# Substitutions in an antibody Fv against a DUF2188 domain-containing protein

Target, a DUF2188 domain-containing protein: MKEFSVVPNKDSSAWMVKVEDVSPVHSYNNKMEAIEKAKELAKEDQPSKISLYDGNHELEEVITV

Starting antibody Fv: VH: DVQLQESGPGLVKPSQSLSLTCSVTGYSITSFYYWSWIRQFPGNKLEWMGYISYSGSTAFNPSLKSRFSITRDTSKNQFFLKLNSVTTEDTATYYCTRNTKFFRFFSFWGQGTSVTVSS VL: DIQLTQTTSSLSASLGDRVTISCRASQDIDDDLNWYQQKPDGTVKLLIYYADKLRSGVPSRFTASGSGRDYSLAISNLEQEDIATYFCQQSESYPLTFGGGTKLEIK

Co-folded model of the target and the binder:
């Protein structure tokens, strides 16, 4: 199962989309844009999971695609 | 409400194996997180022992690699430690906890279980 | 392995005081430093993560700072409930390691 992650930097000013824990594929200032990109990538590489982190660096949600 | 609770024997004889259980409620151990064991020696020193991840992968502190294993029973939502060939130096309070892949702090801890290794 | 040193092993202070607890890493850990409170009954709680971020629900009289190798935890307006041992922990690299602890007593 392919794993994607939406991870904030320390101050939550940027949101990275990571694929299988490798260096960020894409970086966005807007969390929603990062989420939409992760969903796009996940749909093309099913089955997959998206782990979403919040601004307090806690896991918010795991989405299965 | 996520809760972690350690259980197992409080006394183990030298040269035997120590086995402990962490029972998790309120969250599935296969959904996410790295599920860890940490022990605290007399004198307060804390040692991270290792984890089993949500996917079943493991990593161990090199100091324990040959004696230590972590397994799980996903149907009971439990993970286990096994420490072989124990000595009095393994006397400690054992905690289970969890962390995420990217943010390796321990936000939920069990209550701890005291284990004495003595003849 | 990254070693963490808390040079003060015990500390005594009065209610209402401000205290500071230090933690020094054997190498630069890029703010990957966390602080825990262990109550006398053995209960452990995360207070601070990422060097200076206060965990939700922790009183604002707990603050932290530091960078590179040197980190500190400050507790203002000490209360009876602050009797505990305080540990730092690095999350820069495995194996994850802890400081030796600083025991705080209130006179």

Numbering runs sequentially along each chain. Nothing here is measured in a lab: structures and outcomes alike are computed predictions.

The site spans strands and loops. The heavy chain covers target strand residues including E3, S5, V7, P8, Y53 and V62, and reaches the loop carrying H57, E58 and L59. The light chain meets target loop residues K10, N56 and H57. Each mutant is compared with the parent sequence, the best design so far.

## Heavy F102V/F105N

In CDR-H3, heavy F102 lies against target S5, V7, K18, D21 and Y53, and heavy F105 against target H57 and E58. With F102V/F105N, the predicted hold on the target is looser.

The mutant cannot be placed reliably, so its contacts are unknown. Losing two aromatic rings plausibly removes too much packing surface.

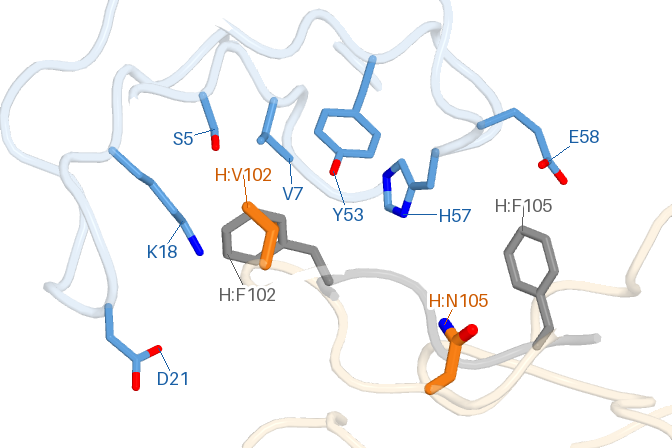
Heavy F102V/F105N near target S5, V7, K18, D21, Y53, H57 and E58, with old side chains gray, new ones orange and target residues blue. Each close-up shows one of several predicted models, with close polar atoms joined by dashes; only those that persist from model to model count as bonds in the text.

## Heavy S31Y and light K53Y

Heavy S31 in CDR-H1 only grazes target K49 and V62. Light K53 in CDR-L2 hydrogen-bonds to the target K10 backbone and rests against K10 and H57. With tyrosine at both positions, interaction is predicted to be disfavoured.

Again the binding geometry is uncertain, so no contact explains the result. The parent sequence stays.

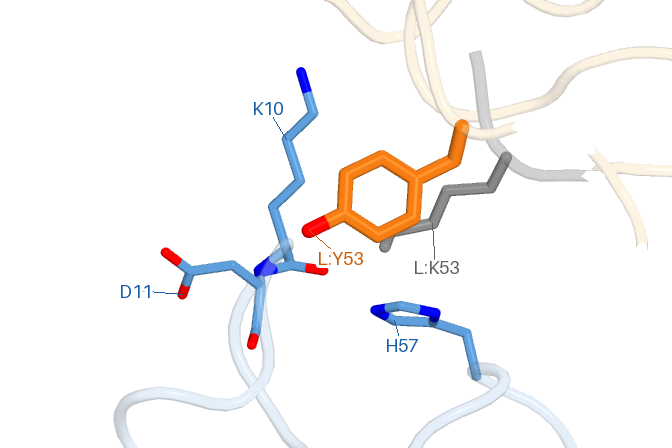
Light K53Y near target K10, D11 and H57.

## Heavy S31M/F32G

Beside the lightly engaged heavy S31, heavy F32 packs against target S51, Y53, L59 and V62. The S31M/F32G mutant is predicted to outperform the parent sequence by a wide margin, and replaces it.

Heavy M31 settles on target V62, while heavy G32 merely brushes L59. Heavy Y33 gains hydrogen bonds to target E58 and the L59 backbone. Removing the ring may give Y33 room to make them, and methionine suits a nonpolar valine, but the two effects cannot be separated.

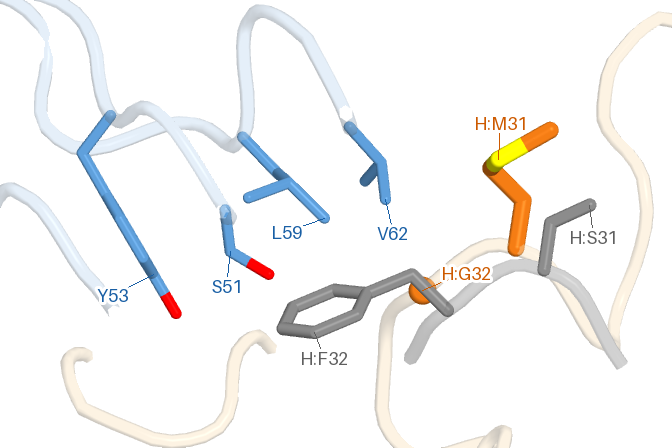
Heavy S31M/F32G near target S51, Y53, L59 and V62.

## Heavy Y54R and light A51P

Heavy Y54 in CDR-H2 both packs against and hydrogen-bonds to target E3. Light A51 in CDR-L2 skims target K10. Together, Y54R and A51P weaken predicted binding.

Heavy R54 forms a salt bridge with target E3 but sits near the positive target K49, so repulsion may offset the gain. Light P51 remains peripheral, yet its neighbour D52 loses a salt bridge to target K10, perhaps because proline constrains the loop.

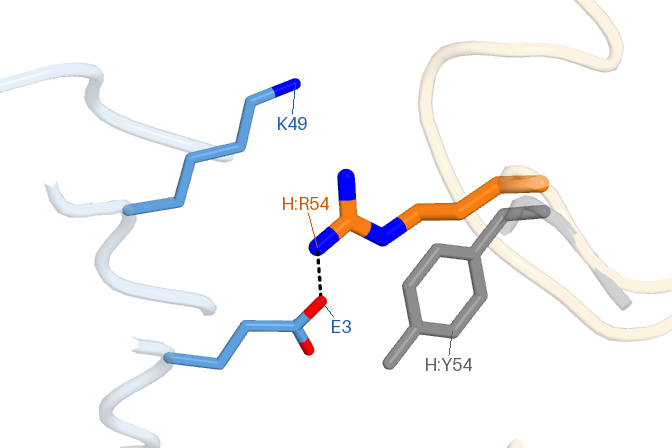
Heavy Y54R near target E3 and K49.

## Heavy F103Y

Heavy F103 in CDR-H3 nestles among target V7, P8, Y53 and H57. Adding a hydroxyl through F103Y loosens the modelled hold.

The tyrosine keeps the other contacts but trades packing on target P8 for a hydrogen bond to its backbone. That bond may not repay the cost of drawing a polar group out of water into a largely nonpolar patch.

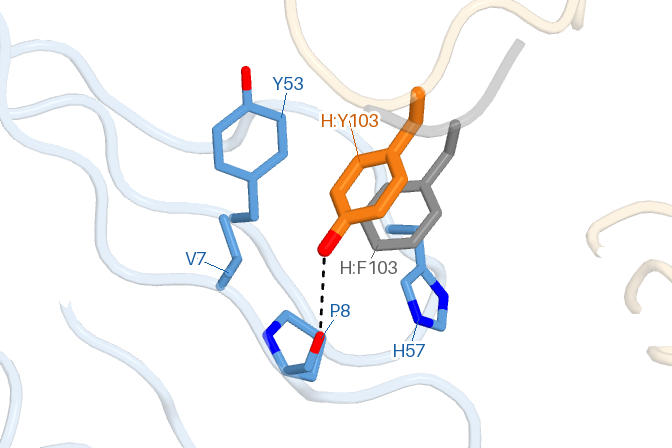
Heavy F103Y near target V7, P8, Y53 and H57.

## Light Y49K/K53R

Light Y49, a framework residue, lies against target N56 and H57 and hydrogen-bonds to the N56 backbone. Light K53 binds the target K10 backbone. Under Y49K/K53R, interaction is predicted to be favoured, and both substitutions enter the parent sequence.

Both positions keep their backbone bonds but lose packing, and light K49 adds a hydrogen bond to target H57. Target K10 switches salt-bridge partners from light D31 and D52 to D30 and D32. The extra polar bonding may help, though neither substitution can be credited alone.

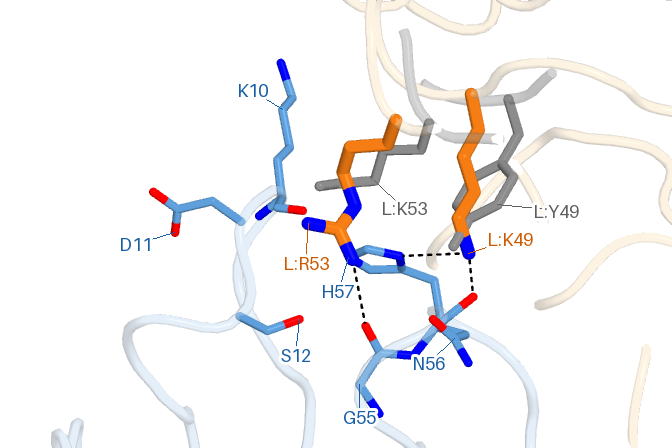
Light Y49K/K53R near target K10, D11, S12, G55, N56 and H57.

## Heavy F102D and light K49S

Heavy F102 covers target S5, V7, K18 and Y53, while light K49 hydrogen-bonds to target N56 and H57. The mutant combining F102D and K49S is expected to underperform the parent sequence.

Heavy D102 gains a salt bridge with target K18 and hydrogen bonds to S5 and Y53. However, light S49 makes no lasting contact, and heavy Y33 loses both hydrogen bonds. Burying a charge may be costly, and serine is probably too short to reach the target loop.

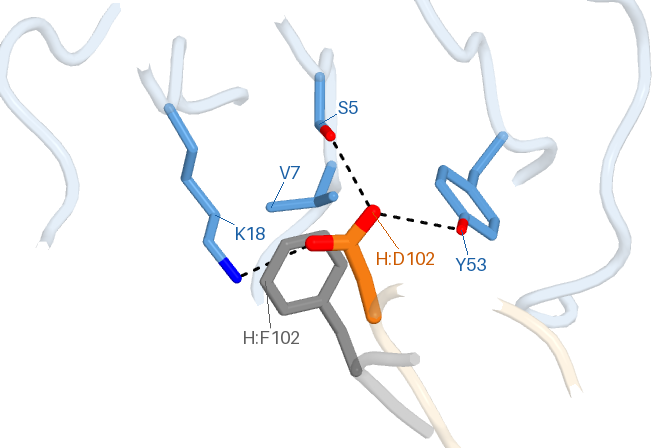
Heavy F102D near target S5, V7, K18 and Y53.

## Heavy T100H and light K49Y

Heavy T100 in CDR-H3 touches target Y53, and light K49 bonds to target N56 and H57. Pairing T100H with the reversion K49Y reduces computed binding.

Light Y49 keeps both bonds, and heavy H100 adds one to the target H57 backbone. Meanwhile heavy F103 loses its packing on target P8 and Y53, and heavy F105 on H57. The larger histidine may disturb these neighbouring rings.

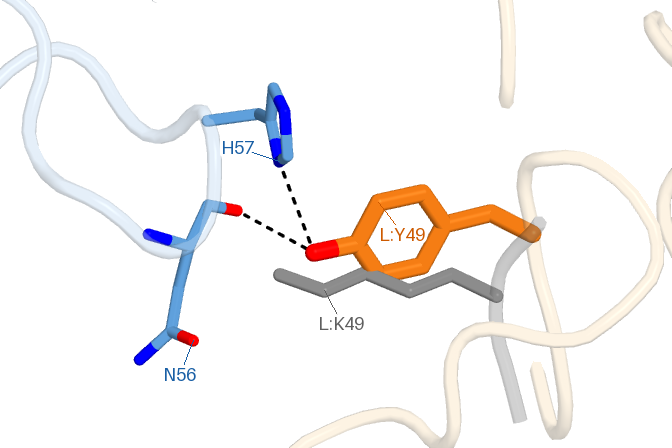
Light K49Y near target N56 and H57.

## Light K49H

Light K49 hydrogen-bonds to target H57 and the N56 backbone without packing against either. With K49H, the predicted hold is tighter, and this mutant becomes the parent sequence.

Light H49 keeps both bonds and also packs against both residues, so a compact polar ring appears to suit this loop. Heavy F105 regains contact with target E58, and target K10 returns to light D31 and D52. As the only substitution, K49H accounts for the gain.

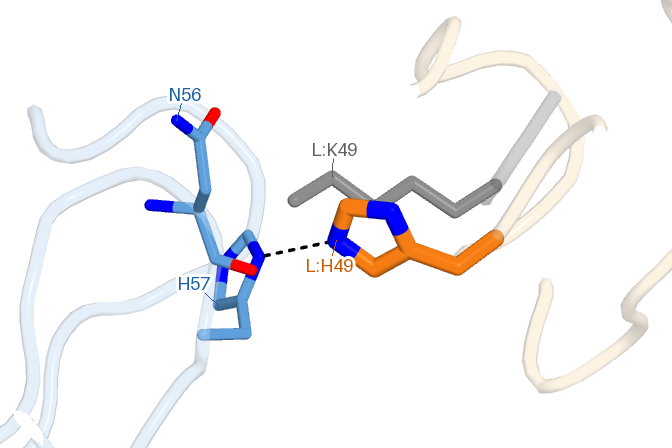
Light K49H near target N56 and H57.

## Heavy G32A/Y54L

Heavy G32 just brushes target L59, and heavy Y54 hydrogen-bonds to target E3. With G32A/Y54L, the modelled interaction is disfavoured.

Heavy L54 has no hydroxyl to offer and only grazes target E3 and K49. Heavy A32 adds little contact, while heavy Y33 loses its bonds to target E58 and L59. Even a methyl group at position 32 may interfere, although the lost E3 bond could equally be responsible.

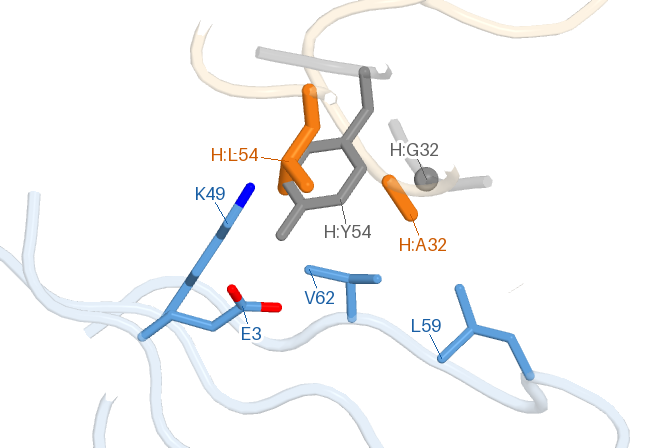
Heavy G32A/Y54L near target E3, K49, L59 and V62.

## Heavy G32W and light Y50H

Heavy G32 makes little contact. Light Y50 in CDR-L2 lies against target K10 and H57, and its backbone hydrogen-bonds to K10. The mutant with G32W and Y50H is predicted to fall far below the parent sequence.

Heavy W32 reaches target E3, S51, Y53, L59 and V62, but heavy Y33 again loses its hydrogen bonds. Light H50 retains only the packing on target K10. Added bulk at heavy 32 may displace more useful interactions, and the light-chain losses may contribute too.

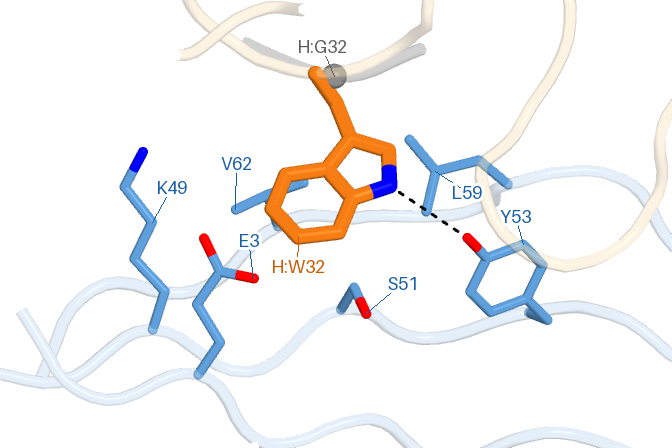
Heavy G32W near target E3, K49, S51, Y53, L59 and V62.

## Heavy F103I

The heavy F103 ring touches target V7, P8, Y53 and H57. F103I greatly weakens predicted binding.

Isoleucine keeps three of these partners but misses target P8, a modest change for so large an effect. Taken with F103Y, this suggests that the patch needs a flat, nonpolar ring, and that hydrophobicity alone is insufficient.

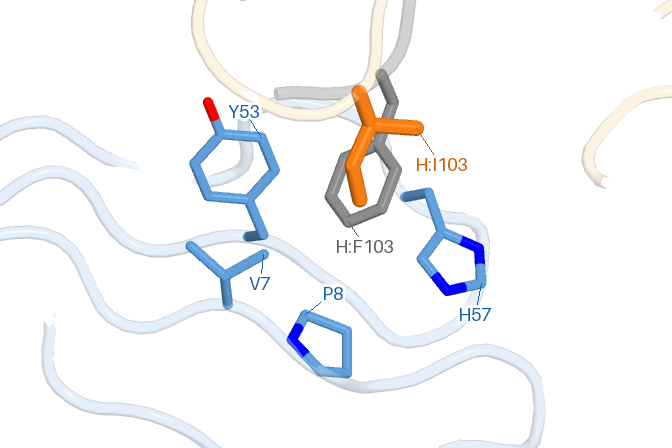
Heavy F103I near target V7, P8, Y53 and H57.

## Heavy M31L and light R53T

Heavy M31 rests on target V62. Light R53 now hydrogen-bonds to target N56 and the backbones of K10 and G55. With M31L and R53T, the computed hold is about the same, and the parent sequence is kept.

Heavy L31 preserves the nonpolar contact, whereas light T53 has no persistent partner. The arginine's bonds therefore seem dispensable here, unless leucine compensates for their loss.

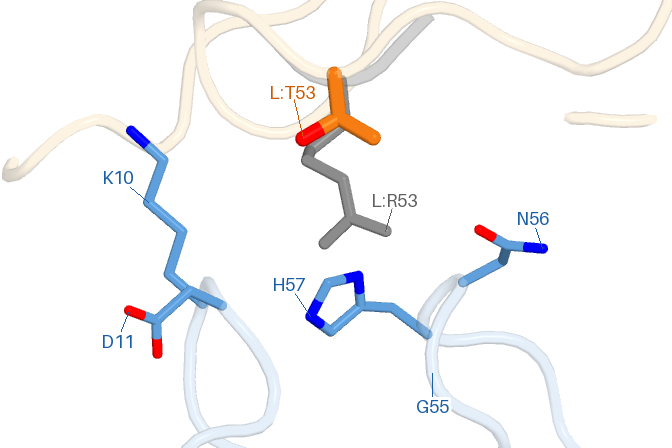
Light R53T near target K10, D11, G55, N56 and H57.

## Heavy T100V

Heavy T100 sits against target Y53. Under T100V, which exchanges a hydroxyl for a methyl group, interaction is expected to be disfavoured.

Valine touches target Y53 and E58, but heavy F103 loses its packing on Y53, as it does with histidine at position 100. Light D52 also loses its salt bridge. Threonine may help position CDR-H3 in a way neither replacement reproduces.

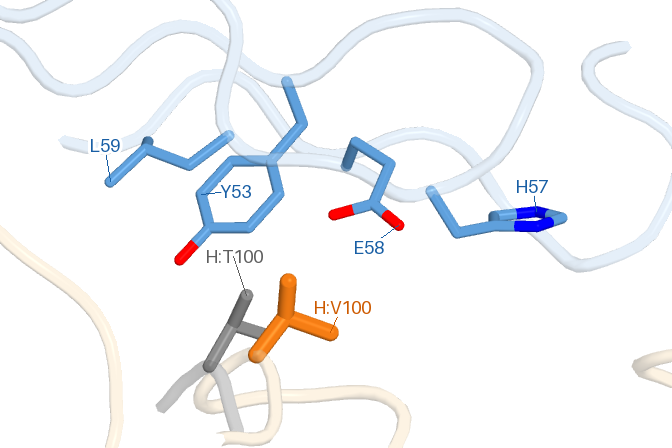
Heavy T100V near target Y53, H57, E58 and L59.

## Heavy Y33L and light H49Y

Heavy Y33 packs against target L59 and hydrogen-bonds to its backbone and to E58. Light H49 engages target N56 and H57. The mutant carrying Y33L and H49Y is predicted to do much worse than the parent sequence.

Heavy L33 keeps only the packing. Light Y49 lacks the bond to target H57 and the packing on N56, while light R53 and R55 lose polar contacts with the same loop. Both chains loosen around target residues 56–59, which probably explains the large drop.

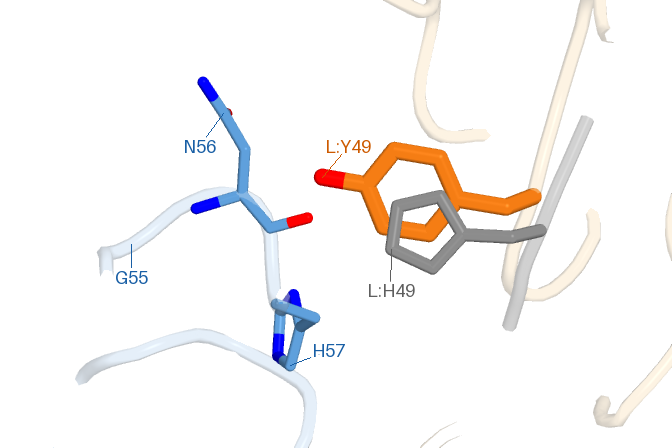
Light H49Y near target G55, N56 and H57.

## Heavy F102L

Heavy F102 spans target S5, V7, K18 and Y53. F102L weakens modelled binding, so the parent sequence stands.

Leucine contacts target D21 and Y53 but leaves S5, V7 and K18. Heavy F103 also slips off target P8, and heavy Y54 loses its bond to E3. A broad ring seems to cover these strands best, consistent with the valine and aspartate mutants.

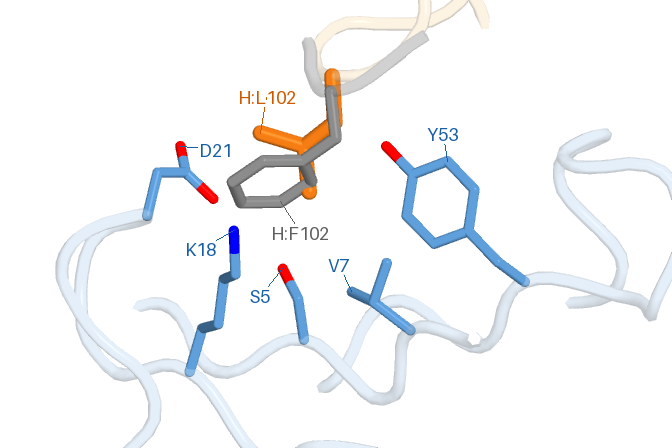
Heavy F102L near target S5, V7, K18, D21 and Y53.

## The resulting design

The best design carries heavy S31M/F32G and light Y49H/K53R. Its interface is modelled with confidence, and it is predicted to bind far better than the starting Fv.

Final sequence: VH: DVQLQESGPGLVKPSQSLSLTCSVTGYSITMGYYWSWIRQFPGNKLEWMGYISYSGSTAFNPSLKSRFSITRDTSKNQFFLKLNSVTTEDTATYYCTRNTKFFRFFSFWGQGTSVTVSS VL: DIQLTQTTSSLSASLGDRVTISCRASQDIDDDLNWYQQKPDGTVKLLIHYADRLRSGVPSRFTASGSGRDYSLAISNLEQEDIATYFCQQSESYPLTFGGGTKLEIK

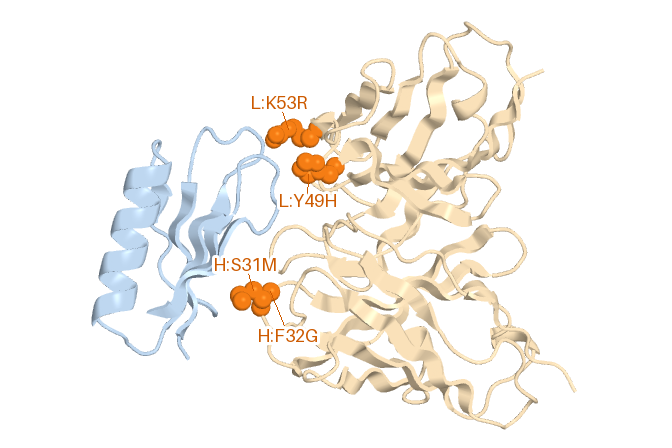
The whole complex, with the target pale blue, the binder pale orange and side chains that differ from the start as orange spheres.

## What the predictions favor

On the target strands, the predictions favor phenylalanine at heavy 102 and 103, covering target S5, V7, P8, K18 and Y53, with threonine beside them at heavy 100. Single substitutions support all three choices. Evidence from paired substitutions points to methionine or leucine at heavy 31 against target V62, glycine at heavy 32, and tyrosine at heavy 54 to bond with target E3.

Along the target's 56–59 loop, they favor rings that both pack and hydrogen-bond: histidine at light 49 and, less directly established, tyrosine at heavy 33. Heavy F105 and light Y50 add packing, and light-chain aspartates pair with target K10. Light 53 appears to accept arginine or threonine.

The changes to avoid are replacing the CDR-H3 phenylalanines and, more tentatively, adding bulk at heavy 32, shortening light 49 to serine or placing a positive charge near target K49. A new hydrogen bond or salt bridge often fails to improve predicted binding when established contacts are lost along with it.